User: Here is the target, a universal stress protein from Desulfobacteraceae, or possibly one domain of it: MKKIEKILVGVDLSEYSTLAIEYAVEFAKASNAEILLLNVLNQRDINGVKMASAYYPNGIDLERYITDSKTERYNAIRALVKEKFFEVKSTMSIHVNMGVPFEEILNFAKDENIDLIVIGNKGRSNLSRTLFGSNAEKIFRHAKVPVVSVRDRDNFSRKS

And here is the starting minibinder: MSELVERLLSRGKVPIPEDPESGEVEVEAKTNGEDPEEKKETRDILRQVLEVLLRMAERYAEEEEEEEE

Modelled complex:
């Protein structure tokens, strides 16, 4: 029986990233699977800065933007793990790549021999399905391993 | 429980919560379609995912009962 050994979690640092990690932790328990947390610096943002740097050549440094953005995202995910997932952090690794988000998730899953992909949808589940559903749908359509998509804008609305 | 998991595996998508205001979980996998070993591995992973999701749903229901007391 093939066991879950490597789980990829797409992390966009929204409240749905926390929920996706919670599910990944549950899936990892039986086999003590590795959990690989992947954030993608969107190529659209990089292209936007590249265009701005062409207009302000002395005021904008594209490579510094990329380096600082990766560091900032890495540190934010590290803080999240320390705050909410400290007990399991030894099974987690943090990765920040750049590119088109759904393509990077699929490529990373292939390159790292991922057994299971877990993604959270952004917190606008009552918005147009096209806005957030297109990435999840593209991942479902092209992934070669199981994909779990978690949508829960109401998870934090429980009566307290 | 094994029988329920086998039936859910044939459908490919599993909504977990019964409450429409709660989170939804969609599970889907693709195979290359013709490699029996790859299909078996995908099915093994999906079974494990579904079993975890069902146990989480059970815990969630038990917590709701305790709050209503």
């Amino acid at each position: 029986m093939k066991k879950i050994e490597k789980i990829l979690v797409g992390v966009d640092l929204s409240e749905y990233s926390t929920l996706a990690i919670e599910y990944a932790v549950e899936f990892a328990k039986a086999s003590n699977a590795e959990i690989l947390l992947l954030n993608v610096l969107n190529q659209r943002d990089i292209n936007g800065v590249k265009m701005a740097s062409a207009y302000y050549p002395n005021g904008i440094d594209l490579e510094r933007y990329i380096t600082d953005s990766k560091t900032e995202r890495y540190n934010a995910i590290r803080a999240l793990v320390k705050e909410k997932f400290f007990e399991v952090k030894s099974t987690m690794s943090i990765h920040v790549n750049m590119g088109v988000p759904f393509e990077e998730i699929l490529n990373f899953a292939k390159d790292e021999n991922i057994d299971l992909i877990v993604i959270g949808n952004k917190g606008r589940s009552n918005l147009s399905r096209t806005l957030f559903g297109s990435n999840a749908e593209k991942i479902f359509r092209h992934a070669k391993v199981p994909v779990v998509s978690v949508r829960d804008r109401d998870n934090f609305s429980r009566k307290s | 429980m094994s029988e329920l998991v086998e039936r859910l595996l044939s459908r490919g998508k599993v909504p977990i919560p019964e409450d429409p205001e709660s989170g939804e979980v969609e599970v889907e996998a693709k195979t290359n379609g013709e490699d029996p070993e790859e299909k078996k591995e995908t099915r093994d992973i999906l079974r494990q995912v579904l079993e975890v999701l069902l146990r989480m749903a059970e815990r969630y229901a038990e917590e709701e009962e305790e709050e209503e007391e």

How does it sit?

Reply: All structures and binding effects here come from computation, not laboratory measurement. The binder's second strand pairs with a target strand, with Glu24, Glu26 and Glu28 making backbone hydrogen bonds to target Arg151, Ser149 and Val147. Its second helix lays Ile45, Leu46, Val49, Val52, Leu53 and Met56 across a largely hydrophobic patch that includes target Ile4, Tyr23, Phe27, Leu116 and Pro146. This is our first parent, the design to beat.

User: True or false: relative to the parent, E28A+K30P would favor binding.

Reply: True, as predicted, and the variant becomes the parent. Ala28 keeps glutamate's backbone bond and its contact with target Phe140. Lys30 lay against target Arg141, whereas Pro30 settles on the target's Lys144, Val145 and Pro146. Binder Lys13 also gains a salt bridge to target Glu137. Proline may stiffen the loop in a useful shape, though either change could be responsible.

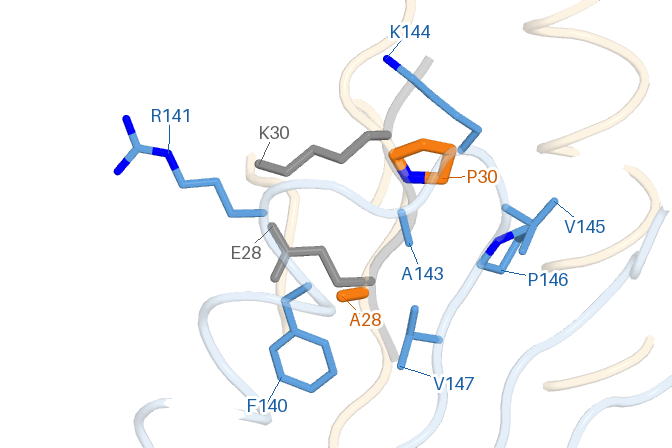
K30P and E28A beside target Phe140, Arg141 and Ala143 through Val147, with old side chains gray, new ones orange and target residues blue. These views use one predicted model apiece and draw its polar contacts as dashes; the description keeps to bonds found in a majority of the models.

User: Does E26Q+E41W improve or worsen binding?

Reply: It worsens predicted binding. Gln26 retains the bond to target Ser149, and Trp41 rests on target Lys2 as glutamate did. Elsewhere, binder Lys13 and Arg59 lose their salt bridges to target Glu137 and Glu26. The local contacts don't reveal why.

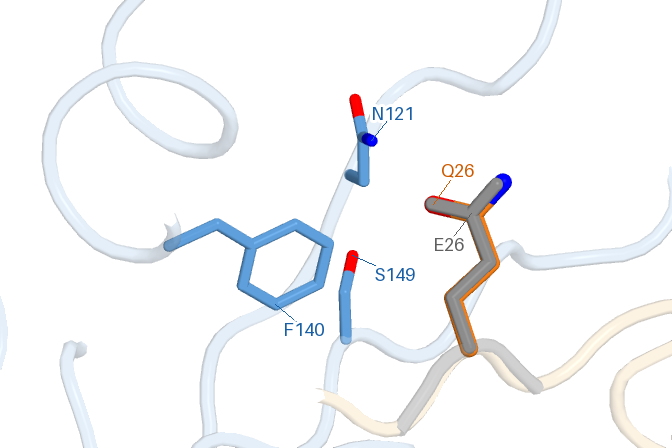
E26Q with target Asn121, Phe140 and Ser149.

User: Should I expect E26T+T31P+E41V+V52T to boost binding?

Reply: No, expect about the same, so the parent stays. Thr26, Val41 and Thr52 preserve their predecessors' contacts, and Pro31 only grazes the target around Arg141, where threonine had no steady contact. The strand bond at position 26 uses the backbone, which may explain why threonine can stand in.

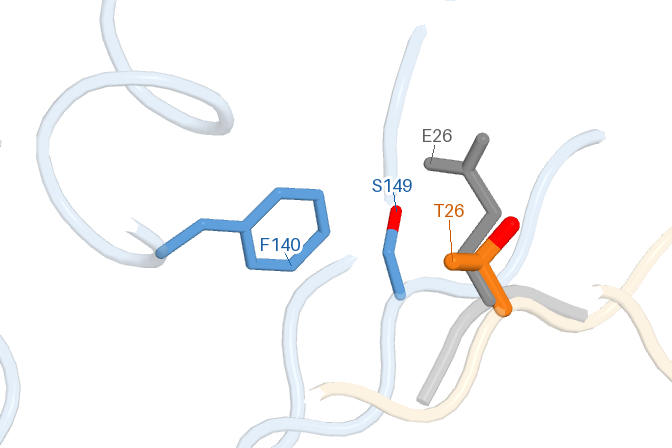
E26T with target Phe140 and Ser149.

User: Does E18D+E41S make the binder less effective?

Reply: Yes, it is predicted to be less effective. Ser41 still meets target Lys2, but Asp18 loses glutamate's contact with target Tyr23, perhaps because it is one carbon shorter. Binder Lys13 also lets go of target Glu137 and Phe140.

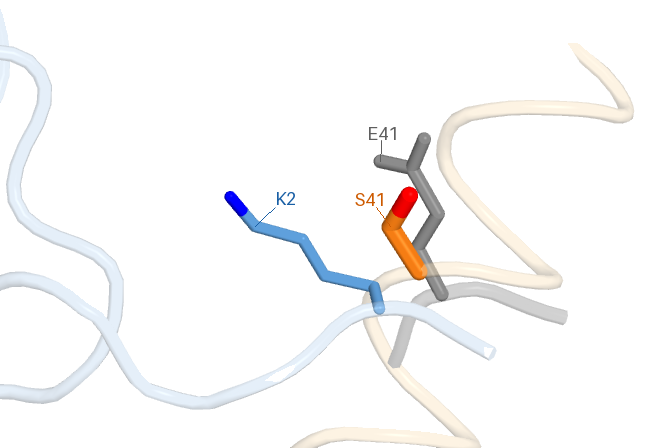
E41S with target Lys2.

User: Should V52I+L53W be avoided?

Reply: Yes, predicted binding drops sharply. Val52 rested on target Glu26 and Phe27, and Leu53 on target Tyr23 and Phe27. Both replacements are larger and may crowd this aromatic patch, but no reliable binding pose emerges to confirm that.

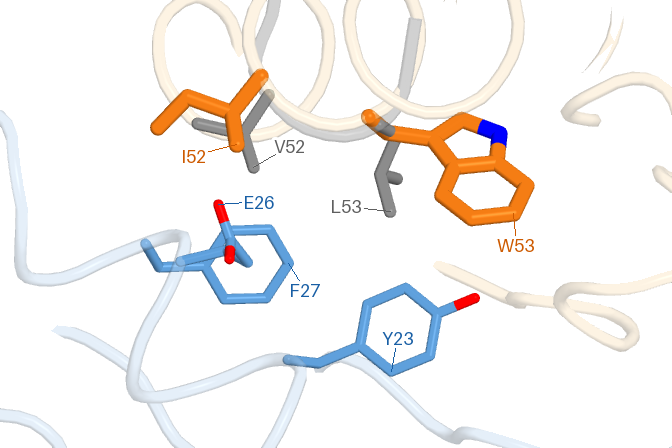
V52I and L53W with target Tyr23, Glu26 and Phe27.

User: Is K13R+E18M+S22L better, worse or the same as the parent?

Reply: Better in the predictions, making it the new parent. Arg13 keeps lysine's salt bridge to target Glu137 and its contact with target Phe140. Met18 takes over against target Tyr23, where a flexible, nonpolar chain plausibly suits the ring. Ser22 only skimmed the target, while Leu22 makes a hydrogen bond to that tyrosine through its backbone. The credit can't be divided among them.

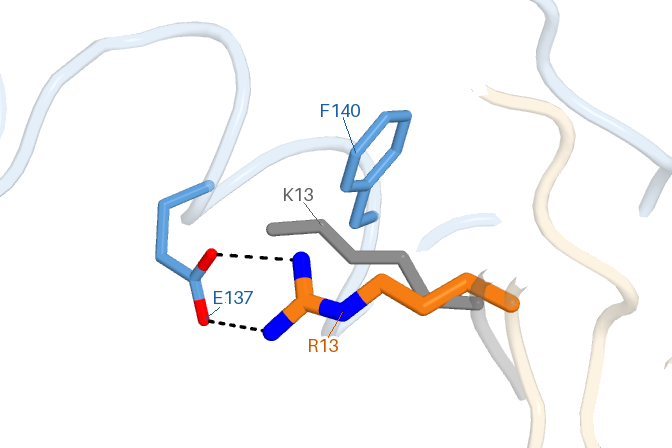
K13R with target Glu137 and Phe140.

User: True or false: V14I+G33A+E34K+K40E would favor binding.

Reply: False; predicted binding is essentially unaffected, and the parent stands. None of these positions steadily touches the target before or after, which probably explains why even charge reversals pass unnoticed.

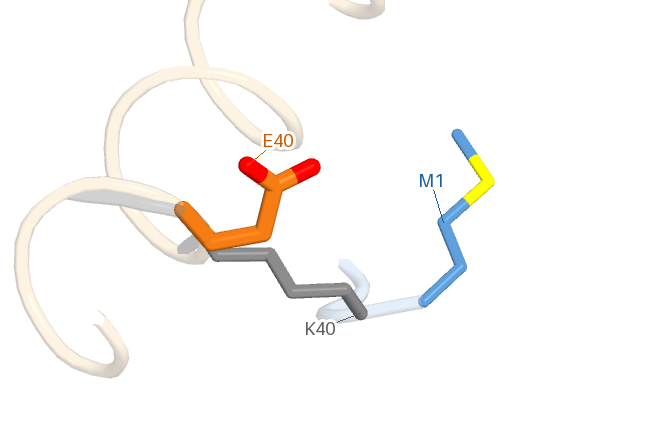
K40E with target Met1.

User: Does V25G+L53M improve or worsen binding?

Reply: It is predicted to worsen it. Val25 leaned on target Tyr23, and glycine has no side chain to do so. Met53 keeps leucine's partners and also reaches target Val148, but binder Leu22 and Gln48 lose their hydrogen bonds to target Tyr23 and Ile4. Glycine may both leave a gap and loosen the strand.

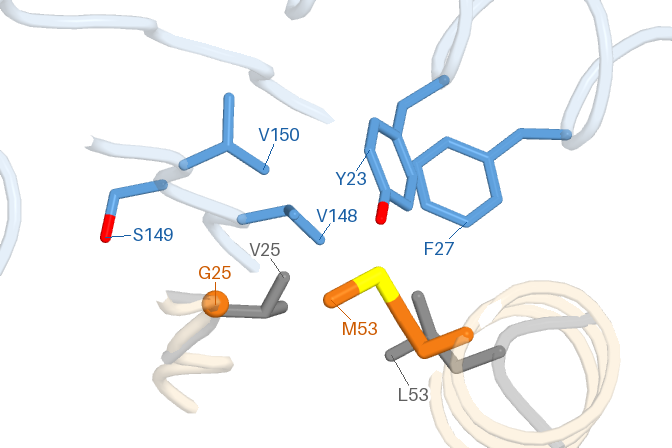
L53M and V25G with target Tyr23, Phe27, Val148, Ser149 and Val150.

User: Should I expect a boost from M18D+G23A+V49A?

Reply: No, expect a decline. Ala23 sits against target Leu19 and Tyr23, more contact than glycine managed. However, Asp18 gives up that tyrosine, binder Leu22 loses its bond to it, and Ala49 keeps target Phe27 but no longer reaches Leu116. The lost hydrophobic packing probably outweighs the gain.

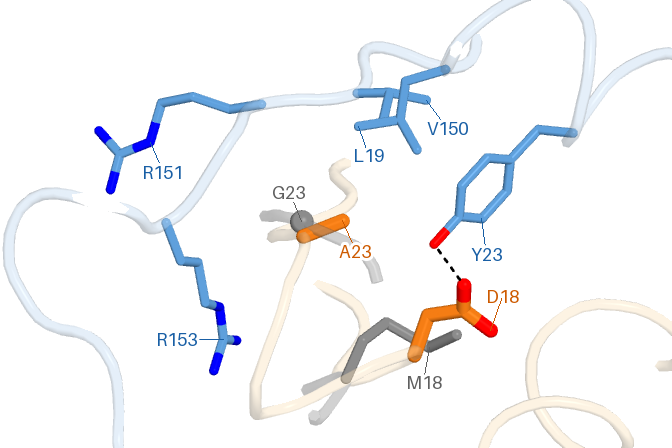
G23A and M18D with target Leu19, Tyr23, Val150, Arg151 and Arg153.

User: Does P30I+D44Y+V49Q+M56V make the binder less effective?

Reply: Yes, far less in the predictions, with no dependable pose. In the parent, Pro30 meets the target's Lys144 to Pro146 loop, Asp44 bonds to the backbone of target Lys2, Val49 covers target Phe27 and Leu116, and Met56 lies on target Tyr23 and Glu26. Polar glutamine in a greasy site is one suspect among several.

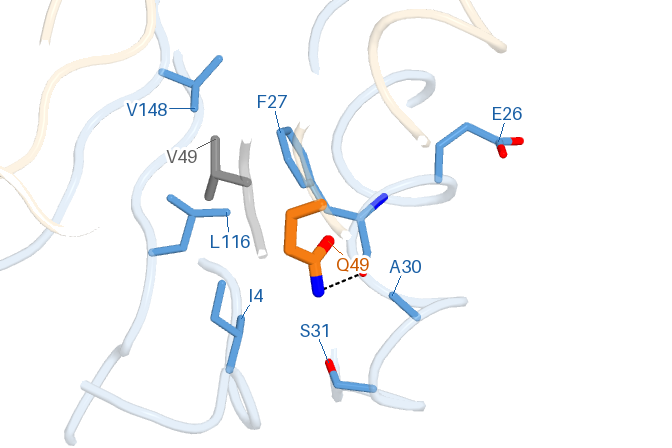
V49Q with target Ile4, Phe27, Leu116, Val148 and nearby residues.

User: Should E24A+E26I+A28I+M56T be avoided?

Reply: Yes, modelled binding falls. The strand's backbone bonds survive, but Ala24 forfeits glutamate's salt bridge to target Arg151 and its contact with Arg153. The shorter Thr56 loses target Tyr23 and Glu26, and binder Arg13 loses its salt bridge. Strand pairing seems to need support from side chains.

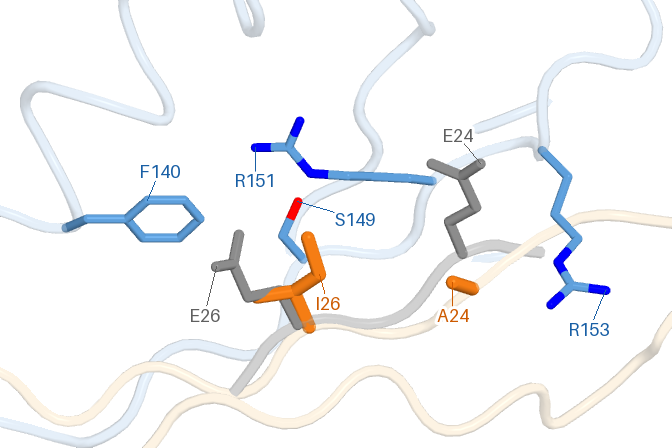
E24A and E26I with target Phe140, Ser149, Arg151 and Arg153.

User: Is M18P+E26H+E41R+Q48L better, worse or the same?

Reply: Worse, as computed. His26 keeps the strand bond and Arg41 finds a salt bridge with target Asp115, but Pro18 leaves target Tyr23. Leu48 shifts to target Ala30, lacking the amide with which glutamine bonded to the backbone of target Lys2 and Ile4. Binder Asp44 and Ile45 also release that lysine, suggesting a looser hold on the target's N-terminus.

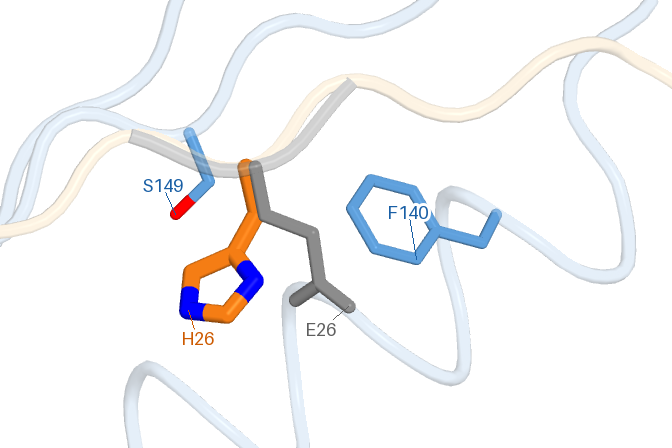
E26H with target Phe140 and Ser149.

User: True or false: M18Y+V52M would favor binding.

Reply: False; it is predicted to disfavor binding. Tyr18 lies on target Arg153 instead of Tyr23. Met52 keeps target Phe27 but loses Glu26, and binder Gln48 drops its bond to target Ile4. Both larger side chains may fit their sites poorly.

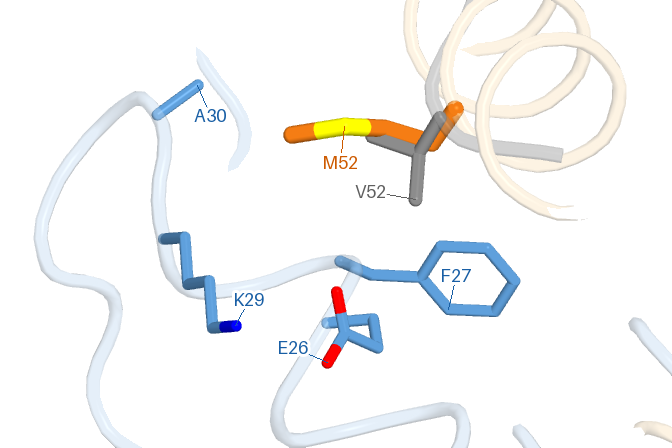
V52M with target Glu26, Phe27, Lys29 and Ala30.

User: Does P20Q+P30M improve or worsen binding?

Reply: The prediction is that it worsens it. Position 20 only brushes the target either way. Met30 abandons proline's seat on target Lys144, Val145 and Pro146 for glancing contacts around Arg141, and binder Leu22 loses its bond to target Tyr23. Removing these prolines may leave the loops too flexible.

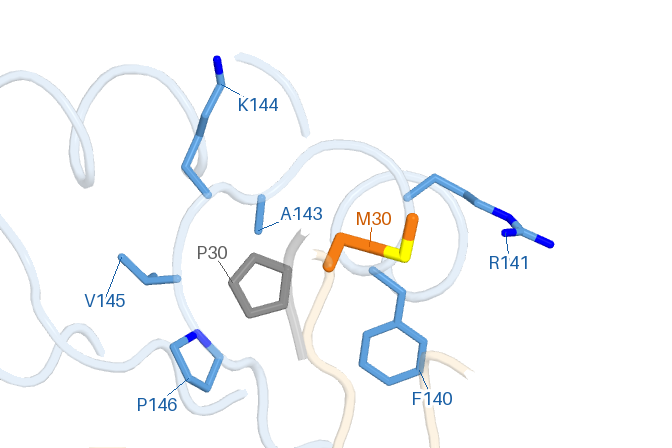
P30M with target Phe140, Arg141 and Ala143 through Pro146.

User: Should I expect L22D+E26P+P30V to boost binding?

Reply: No, expect a steep decline. Proline has no backbone NH, and Pro26 loses the strand bond to target Ser149. Asp22 gives up the bond to target Tyr23, and Val30 makes no steady contact. The pose shifts, with binder Ala29 now bonding to target Val147 and Glu24 detaching from target Arg151. Disrupted strand pairing is a likely contributor.

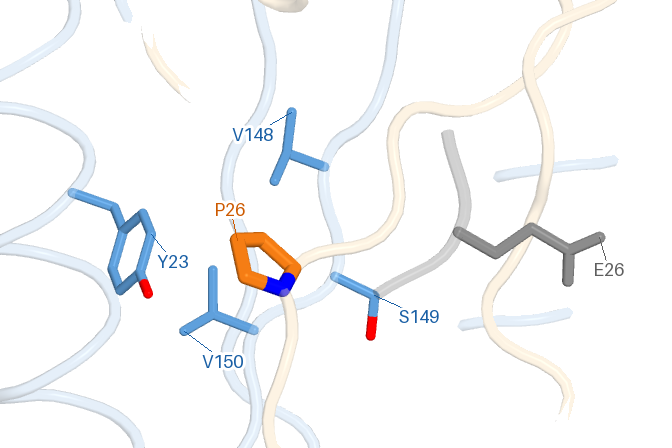
E26P, with the old binder laid onto the new pose, beside target Tyr23, Val148, Ser149 and Val150.

User: Does L22E+P30I+L46N make the binder less effective?

Reply: Yes, much less, by prediction. The binder's new Glu22 loses the bond to target Tyr23 and sits near the target's own Glu22, where like charges probably repel. Ile30 slides from target Pro146 toward Ala143. Asn46 still touches that proline, but offers it a polar group in place of leucine's hydrocarbon.

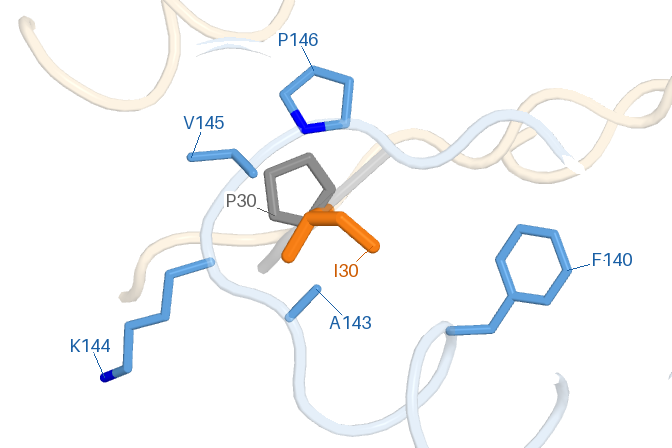
P30I with target Phe140 and Ala143 through Pro146.

User: Should D19P+E26T+T31P+V52T be avoided?

Reply: No, it boosts predicted binding and becomes the parent. Thr26 keeps the bond to target Ser149, Thr52 keeps valine's contacts with target Glu26 and Phe27, and Pro31 adds packing against target Arg141. Pro19, like the aspartate before it, has no steady contact, though it may preshape its loop. The other changes appeared in an earlier, neutral round, but that had a different parent and included E41V, so D19P can't take sole credit.

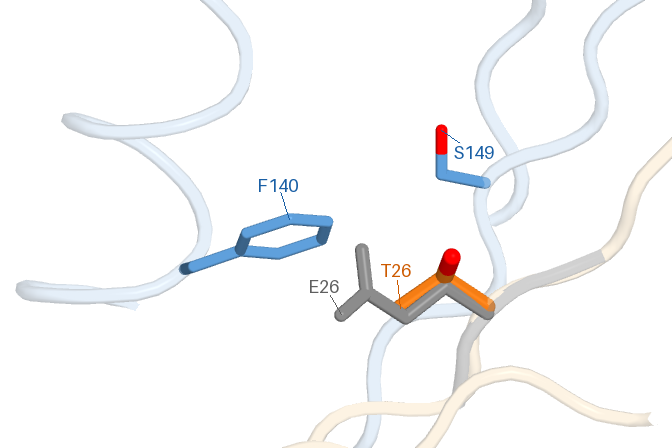
E26T with target Phe140 and Ser149.

User: Which design comes out best overall?

Reply: That last one, which is predicted to bind far better than the start, with a confidently modelled interface. It carries K13R+E18M+D19P+S22L+E26T+E28A+K30P+T31P+V52T.

Its sequence is: MSELVERLLSRGRVPIPMPPELGEVTVAAPPNGEDPEEKKETRDILRQVLETLLRMAERYAEEEEEEEE

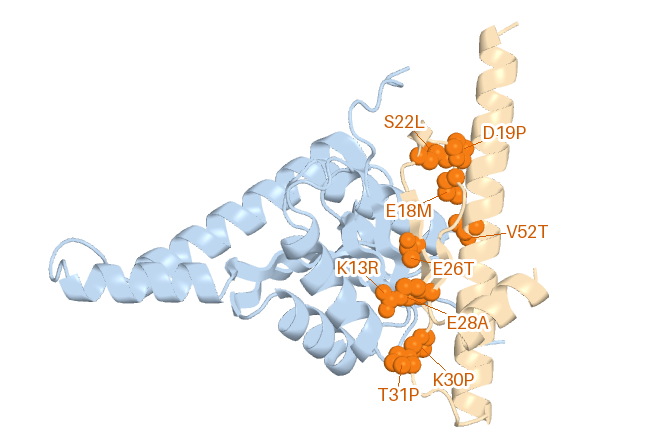
The final complex, with the target pale blue, the binder pale orange and side chains that differ from the start as orange spheres.

User: So what does this target want from a binder?

Reply: The predictions favor a paired strand backed by a hydrophobic helix, though changes came in groups, so single-position preferences are inferences. Binder positions 24, 26 and 28 supply the backbone bonds. Threonine and alanine serve at 26 and 28, while Glu24 pairs with target Arg151 and Arg153. Nearby, Arg13 meets target Glu137, and Pro30 and Pro31 fit the target's Arg141 to Pro146 stretch.

Target Tyr23 and Phe27 favor medium-sized nonpolar partners: Met18, Val25, Val49, Leu53 and Met56, with compact valine or threonine at 52. Ile45 and Leu46 cover target Pro146, while Asp44 and Gln48 provide polar groups for the target's N-terminal backbone.

The predictions argue against proline at binder position 26, acids at 22, replacing Pro30, adding bulk at 52 and 53, and making the hydrophobic anchors much smaller or polar.